# How a nanobody meets a DUF1330 domain-containing protein

The target is a DUF1330 domain-containing protein from Pseudomonadota, and the binder is a nanobody. Every structure and every outcome here is computed, so a statement about binding is a prediction and not a measurement.

Target sequence: MSKLAYLVVDARSSDPERMTEYRRLAQIAVEKHGGRYLVRGAPYETLEGTWQPQRLVVLEFPSMDAARGFYDSPEYLAAREARAGVSDFDMVLAEAY

Starting binder sequence: QVQLVESGGGLVQAGGSLRLSCAVSGRTLDIDSLGWFRQAPGKEREFVAGINTKSGRTYVADSAKGRFTISRDNAKNSVYLQMDSLKPEDTALYYCAALYGDLSPTSGGAPWVDYWGQGTQVTVSS

A model of the two together, with the target as the first chain:
């Protein structure tokens, strides 16, 4: 069985009208590609360091290939276009231990 | 595509109670969270309370903890804010909010709200 994969996102934005369409399309893409939200803006606490995500999102995928397939998919490309110019995400994809 | 209509605002003396209601209609299937923000004159809109529609998990701002309770009636597609022990500093226009994902004080606040209501005024006299 493939190891799980995790996508960790600091989802920064200053234009809420533009981000509604992104969030709608992103949810469709995540579900289509076997992902699930583990954290989608829930409270967090910085225990050490200076990292203060504006909106913390953590996604789980069944494999690194599934997560890459999601990111490169037509569905997610449409979502990325919806946030173009109004967001500044930091996003990393990591394989489960 | 999602409509939010608030009611229940009004004038109340300090120490009193009010219950705000928000009726939710339209395309609600994908909405994960409902909640309340408030805005006093000259101030930014601030988070008050949120509830995740699937898990039932709630978050309440520190300024309202122990005094405000958020709840949802799924059969009526409504969310409620019970406000007890009201203080003059609670005076504000209260907005119902809906969004994809969790609604909490650390999640970027108002920019991450997907749909807003029109607001209902709460005025607390001393």
């Amino acid at each position: 069985m493939s190891k799980l994969a995790y996508l960790v996102v600091d989802a920064r934005s200053s234009d809420p009208e533009r981000m509604t369409e992104y969030r709608r399309l992103a949810q469709i893409a995540v579900e289509k590609h076997g992902g699930r939200y583990l954290v989608r803006g829930a409270p967090y606490e910085t225990l050490e360091g200076t990292w203060q995500p504006q909106r913390l999102v953590v996604l789980e995928f069944p494999s690194m290939d599934a997560a890459r397939g999601f990111y490169d998919s037509p569905e997610y490309l449409a979502a990325r276009e919806a946030r173009a110019g109004v967001s500044d995400f930091d996003m990393v994809l990591a394989e489960a231990y | 595509q999602v409509q939010l209509v608030e009611s229940g605002g009004g004038l109340v003396q300090a120490g009193g109670s009010l219950r705000l209601s928000c009726a939710v209609s339209g395309r609600t299937l994908d909405i994960d969270s409902l909640g309340w923000f408030r805005q006093a004159p000259g101030k930014e809109r601030e988070f008050v309370a949120g509830i995740n529609t699937k898990s039932g998990r709630t978050y309440v701002a520190d300024s309202a903890k122990g005094r405000f309770t958020i709840s949802r009636d799924n059969a009526k597609n409504s969310v409620y804010l019970q406000m007890d022990s009201l203080k003059p500093e609670d005076t504000a226009l209260y907005y119902c909010a809906a969004l994809y994902g969790d609604l909490s004080p650390t999640s970027g606040g108002a920019p991450w709200v997907d749909y807003w209501g029109q607001g209902t005024q709460v005025t607390v006299s001393s």

Residues are numbered sequentially along each chain shown, not by an antibody scheme.

## The starting interface

Q: How does the starting design sit on the target?

A: Mostly through CDR3. Binder Y100 lies against the target's helix residues R23 and R24, binder W112 packs on R23 among others, and binder D114 pairs with R23 and T20. Binder D102 and S104 meet the target's strand and loop from R40 to P43, where Y59 of CDR2 also rests on P43. In CDR1, binder D32 forms a salt bridge with the target's R40, while R27 and D30 sit near target residues of their own charge, R24 and E31.

## CDR3 and CDR1 along the helix and the loop

Q: What happens with S104N plus P111L? Binder S104 hydrogen-bonds to the backbone of the target's G41 and rests on P43; binder P111 packs against the target's P16.

A: The candidate ranks better and becomes the parent sequence. N104 makes only light contact with the target's G41, A42 and P43, L111 still covers P16, and binder S107 loses its hydrogen bond to G41. These contacts do not explain the predicted gain.

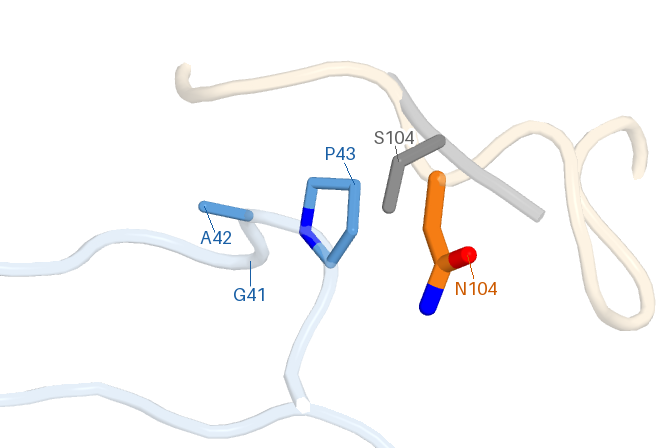
S104N beside the target's G41, A42 and P43, with the old side chain gray, the new one orange and the target's residues blue. Here and below, any dashes link polar atoms that lie close in one sampled model; the discussion ignores those that don't recur across predictions.

Q: What do D30G and Y100L do together? Binder D30 sits close to the target's E31, also negative. Binder Y100 packs on the target's R23 and R24, and its backbone hydrogen-bonds to R55.

A: This pair is predicted to be beneficial, and both changes are carried forward. L100 keeps all of the tyrosine's listed contacts, and binder L29 now packs on the target's Q27, though D32 loses its salt bridge with R40. Removing the like charge near E31 may help.

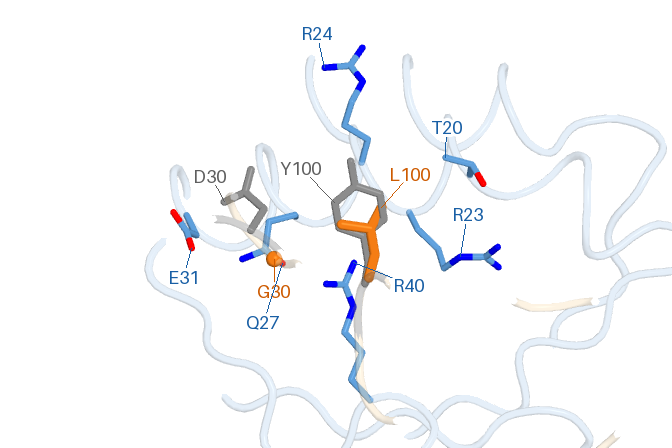
Y100L and D30G near the target's T20, R23, R24, Q27, E31 and R40.

Q: Does L29R with L100Y alter the balance? Binder L29 packs on the target's Q27 and E31; L100 covers R23 and R24, with its backbone bonded to R55.

A: The prediction is neutral, and the parent sequence stays. R29 forms a salt bridge with the target's E31, and Y100 repeats the contacts of L100. The new charge pair may simply offset the packing lost with L29.

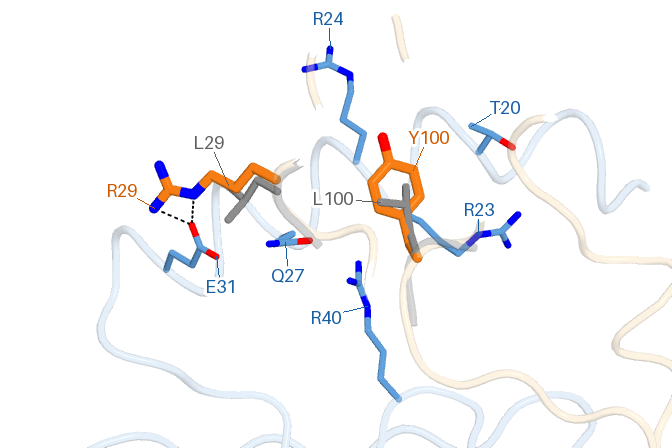
L100Y and L29R near the target's T20, R23, R24, Q27, E31 and R40.

Q: How does G30R plus N104G fare? Binder G30 lies lightly against the target's Q27 and R40, and N104 packs on P43.

A: It ranks worse, and neither change is kept. The predicted pose shifts: R30 finds no steady partner, G104 only grazes P43, and L29 leaves Q27, even as D32 regains its salt bridge with R40. Glycine's missing side chain may leave too little to hold P43, but the two changes are not separated.

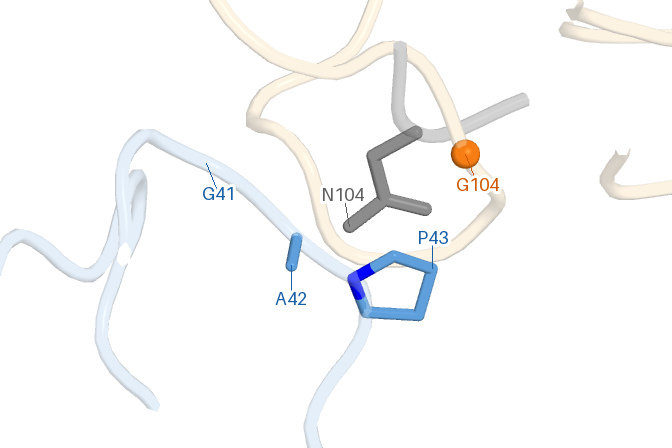
N104G beside the target's G41, A42 and P43.

## The middle and base of CDR3

Q: What follows from G101K plus L103A? Binder G101 lies lightly near the target's R40 and R55, and L103 near G41 and P43.

A: This candidate ranks far worse, and the parent sequence is retained. The model offers no reliable placement for it, so there are no new contacts to read. A lysine facing two arginines probably meets charge repulsion, though L103A may share the blame.

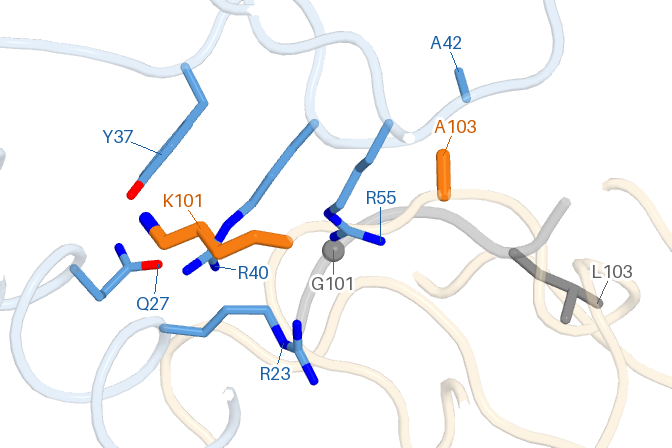
G101K and L103A laid onto the earlier design's pose, near the target's R23, Q27, Y37, R40, A42 and R55.

Q: Can W112Y and D114H be made together? Binder W112 packs on the target's P16, R23, Q54 and R55. Binder D114 packs on and hydrogen-bonds to T20 and forms a salt bridge with R23.

A: The pair is predicted to be strongly deleterious and is dropped. Again the predicted pose cannot be trusted. Histidine lacks aspartate's negative charge, so losing the pairing with the target's R23 is a plausible cause, but this candidate alone cannot say which change matters.

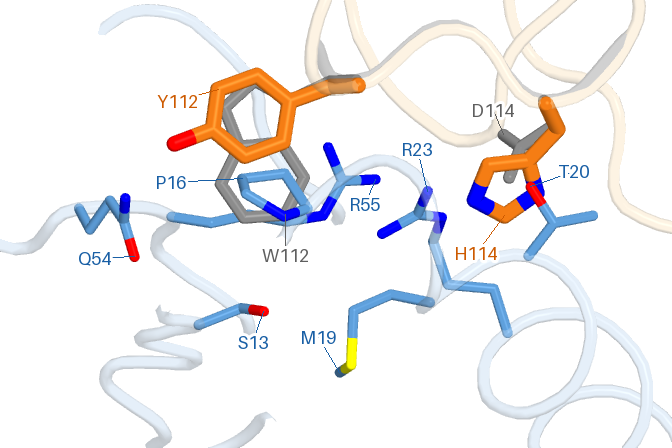
W112Y and D114H laid onto the earlier design's pose, near the target's S13, P16, M19, T20, R23, Q54 and R55.

Q: What of R27T plus D102L? Binder R27 sits near the target's R24, a like charge. Binder D102 joins R40 backbone to backbone and packs on A42.

A: The candidate ranks far worse, and the parent sequence is unchanged. T27 has no steady contact, yet L102 keeps both of the aspartate's listed contacts. The contacts do not account for so large a predicted drop.

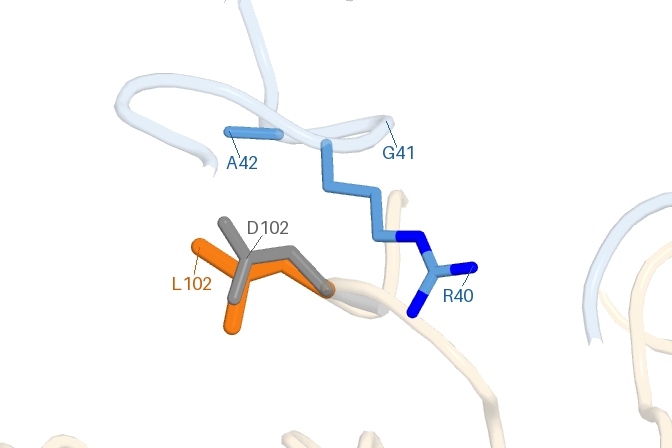
D102L beside the target's R40, G41 and A42.

Q: And D102S with W112Y? The same D102 contacts are at stake, along with the tryptophan's packing on the target's P16, R23, Q54 and R55.

A: It ranks about level with the parent sequence, which stays in place. S102 keeps the pairing with R40 and the packing on A42. Y112 still packs on P16 and R55 and hydrogen-bonds to Q54. Tyrosine, also aromatic and large, may be an adequate stand-in here, which shifts suspicion in the earlier W112Y pair toward D114H.

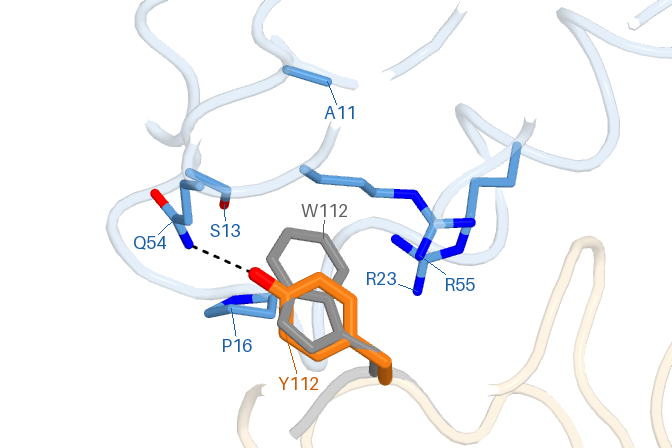
W112Y near the target's A11, S13, P16, R23, Q54 and R55.

## CDR3 from residue 100 to residue 110

Q: What does L100Y bring when joined by G108N? Binder L100 packs on the target's R23 and R24, with its backbone bonded to R55; G108 has no steady contact.

A: The pair is predicted to be beneficial, and both changes enter the parent sequence. Y100 makes the same listed contacts as L100, and N108 touches nothing steadily, so the contacts leave the gain unexplained.

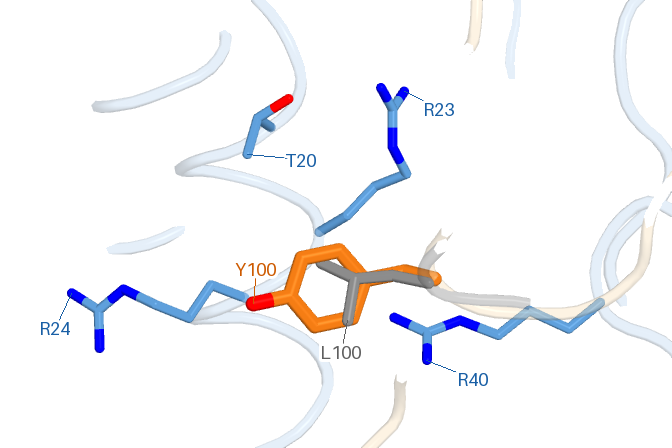
L100Y near the target's T20, R23, R24 and R40.

Q: What does G101D plus D102E do? Binder G101 lies lightly by the target's R40 and R55; D102 pairs with R40 through its backbone and packs on A42.

A: The candidate ranks worse, so the parent sequence remains. D101 does gain a salt bridge with the target's R55, and E102 keeps the old contacts of D102. But L29 leaves Q27, and the backbone of Y100 trades R55 for R40. The new salt bridge may not repay that rearrangement.

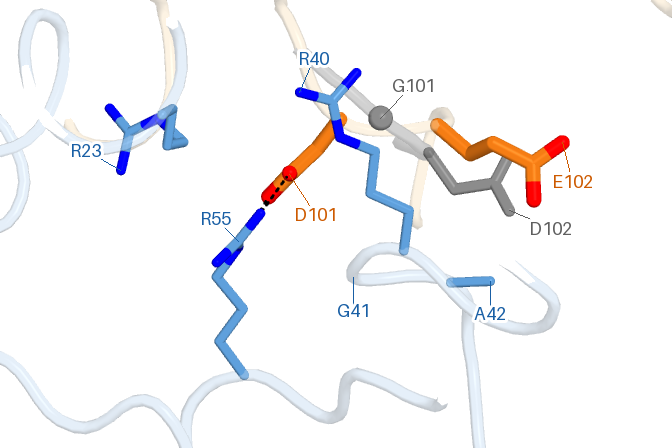
D102E and G101D near the target's R23, R40, G41, A42 and R55.

Q: What do K54S and A110V do, given that neither binder K54 nor A110 has a steady contact?

A: They rank better together and are both carried forward. S54 still touches nothing, while V110 packs on the target's Q54, which W112 gives up. Elsewhere, T106 reaches P43, N108 hydrogen-bonds to the backbone of Y44, and D102 adds a backbone bond to R55. Valine's larger nonpolar side chain may help by making contact that alanine is too small to make.

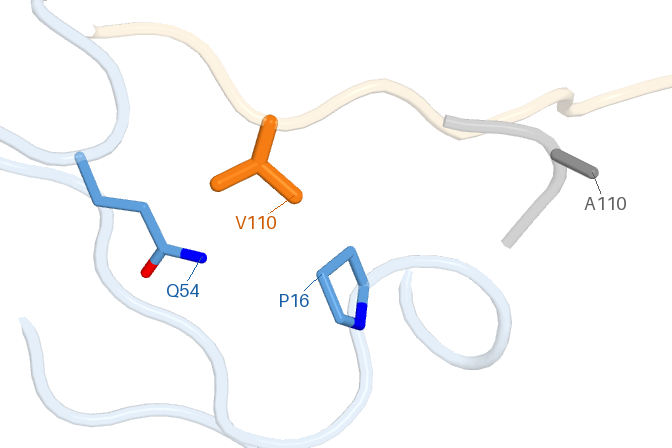
A110V near the target's P16 and Q54, with the old binder laid onto the new pose.

## Both loops revisited

Q: How does G30D plus Y100Q behave? Binder G30 lies lightly by the target's Q27 and R40; Y100 packs on R23 and R24, with its backbone bonded to R55.

A: It is predicted to be strongly deleterious, and the parent sequence holds. Q100 still packs on both arginines and hydrogen-bonds to the backbone of T20 and R24, but the bond to R55 is gone, as are L29's packing on Q27 and N108's bond to Y44. Leucine and tyrosine both serve at position 100, so glutamine's more polar side chain may be the poorer fit, though G30D may contribute.

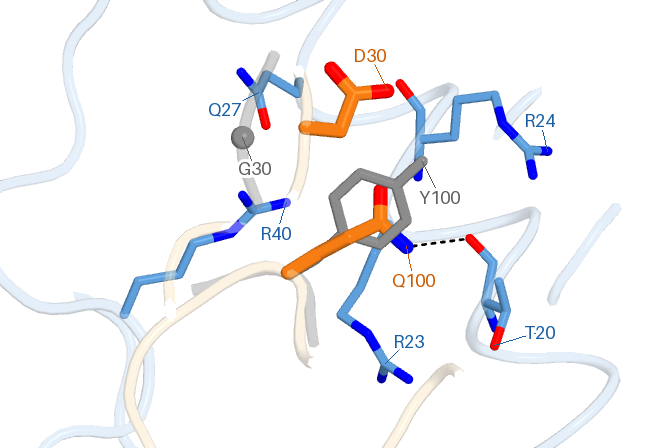
Y100Q and G30D near the target's T20, R23, R24, Q27 and R40.

Q: What about N52H with N104S? Binder N52 barely reaches the target's P43, whereas N104 packs on A42 and P43.

A: The candidate ranks far worse and is set aside. H52 has no steady contact, S104 only brushes G41, T106 leaves P43, and N108 loses its hydrogen bond to Y44. Serine is smaller than asparagine and may cover less of the loop, but N52H cannot be cleared.

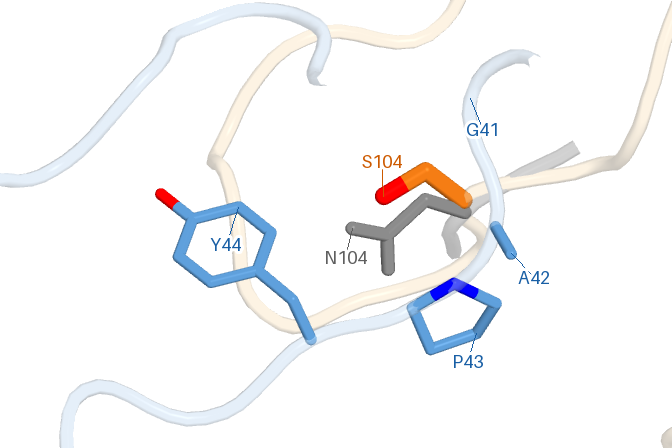
N104S near the target's G41, A42, P43 and Y44.

Q: And G30S with V110G? Binder G30 lies lightly by the target's Q27 and R40, and V110 packs on Q54.

A: A large predicted loss follows, and neither change is adopted. S30 touches the same residues as lightly as before, but G110 has no steady contact, and L29 leaves Q27. Glycine has no side chain with which to replace valine's packing, a likely part of the cause.

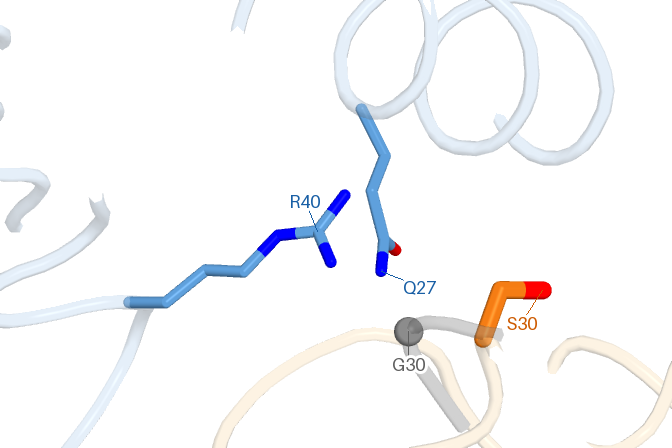
G30S beside the target's Q27 and R40.

Q: Can N104S be paired with N108P instead? Binder N104 packs on the target's A42 and P43; N108 packs on Y44 and hydrogen-bonds to its backbone.

A: This candidate ranks worse, leaving the parent sequence as it was. S104 keeps P43 but not A42. P108 packs on Y44 and Q52, yet its side chain cannot form the lost hydrogen bond, which may explain part of the decline.

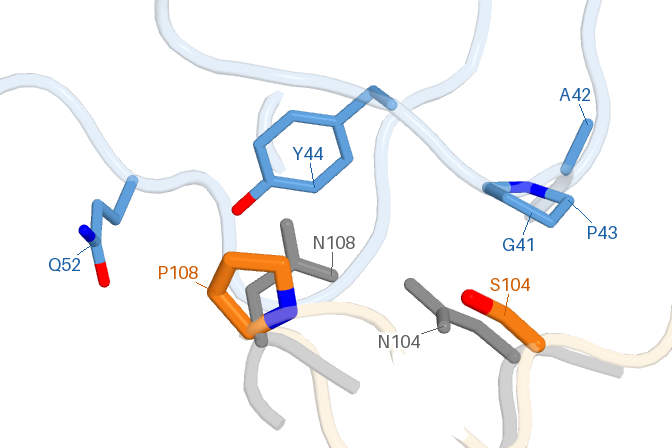
N104S and N108P near the target's G41, A42, P43, Y44 and Q52.

Q: What does Y59N plus W112H do? Binder Y59 packs on the target's P43, and W112 on P16, E17, R23 and R55.

A: The pair ranks far worse and is not kept. N59 has no steady contact, and H112 holds only P16 and R23. Both new side chains are smaller, so lost packing is the likely reason, with the shares of the two changes unknown.

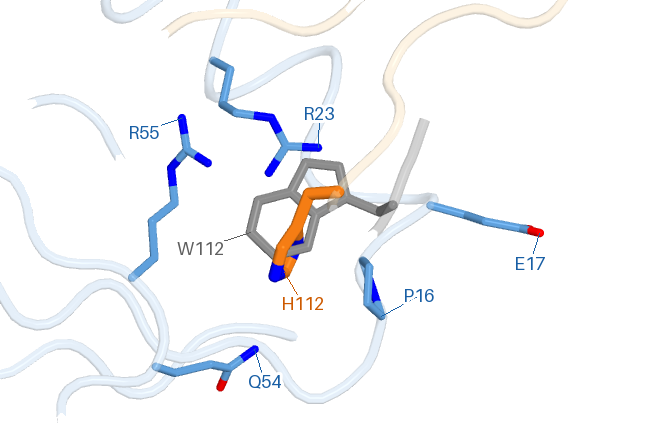
W112H near the target's P16, E17, R23, Q54 and R55.

## What this target wants from a binder

The best design is the parent sequence formed by K54S plus A110V. Relative to the start it carries D30G, K54S, S104N, G108N, A110V and P111L, with Y100 restored, and it is predicted to rank far better.

Final binder sequence: QVQLVESGGGLVQAGGSLRLSCAVSGRTLGIDSLGWFRQAPGKEREFVAGINTSSGRTYVADSAKGRFTISRDNAKNSVYLQMDSLKPEDTALYYCAALYGDLNPTSNGVLWVDYWGQGTQVTVSS

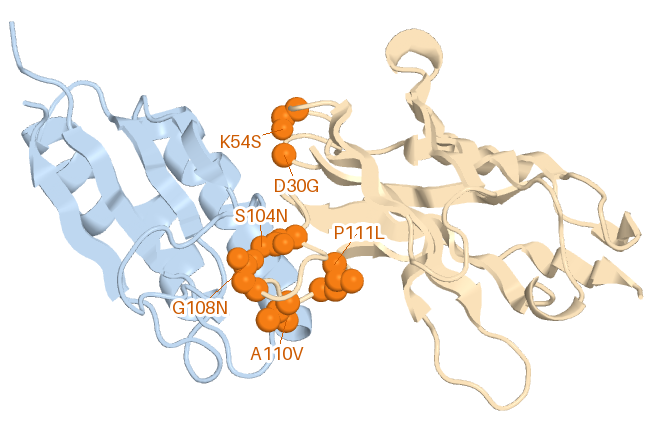
The whole final complex, with the target pale blue, the binder pale orange and the side chains that differ from the start shown as orange spheres.

Q: Which binder positions carry the interface, and what does each need?

A: Against the target's helix, the predictions favor a large aromatic at 112, where tryptophan sits and tyrosine seems tolerable, and tyrosine or leucine at 100 over glutamine. Aspartate at 114 suits the target's R23 and T20, though its replacement is tried only alongside W112Y. Around the target's P43 and Y44, they lean toward tyrosine at 59 and asparagine at 104 and 108. Valine at 110 adds packing on Q54.

Q: What should a designer avoid?

A: The predictions speak against lysine at 101, near the target's R40 and R55, and aspartate there does not help either. Glycine at 30 outlasts arginine, aspartate and serine, and at 104 serine and glycine both appear only in losing candidates once asparagine is in place. Position 102 accepts serine in a neutral pair, while leucine and glutamate appear in losing ones. Since every candidate joins two changes, these remain leanings, not isolated effects.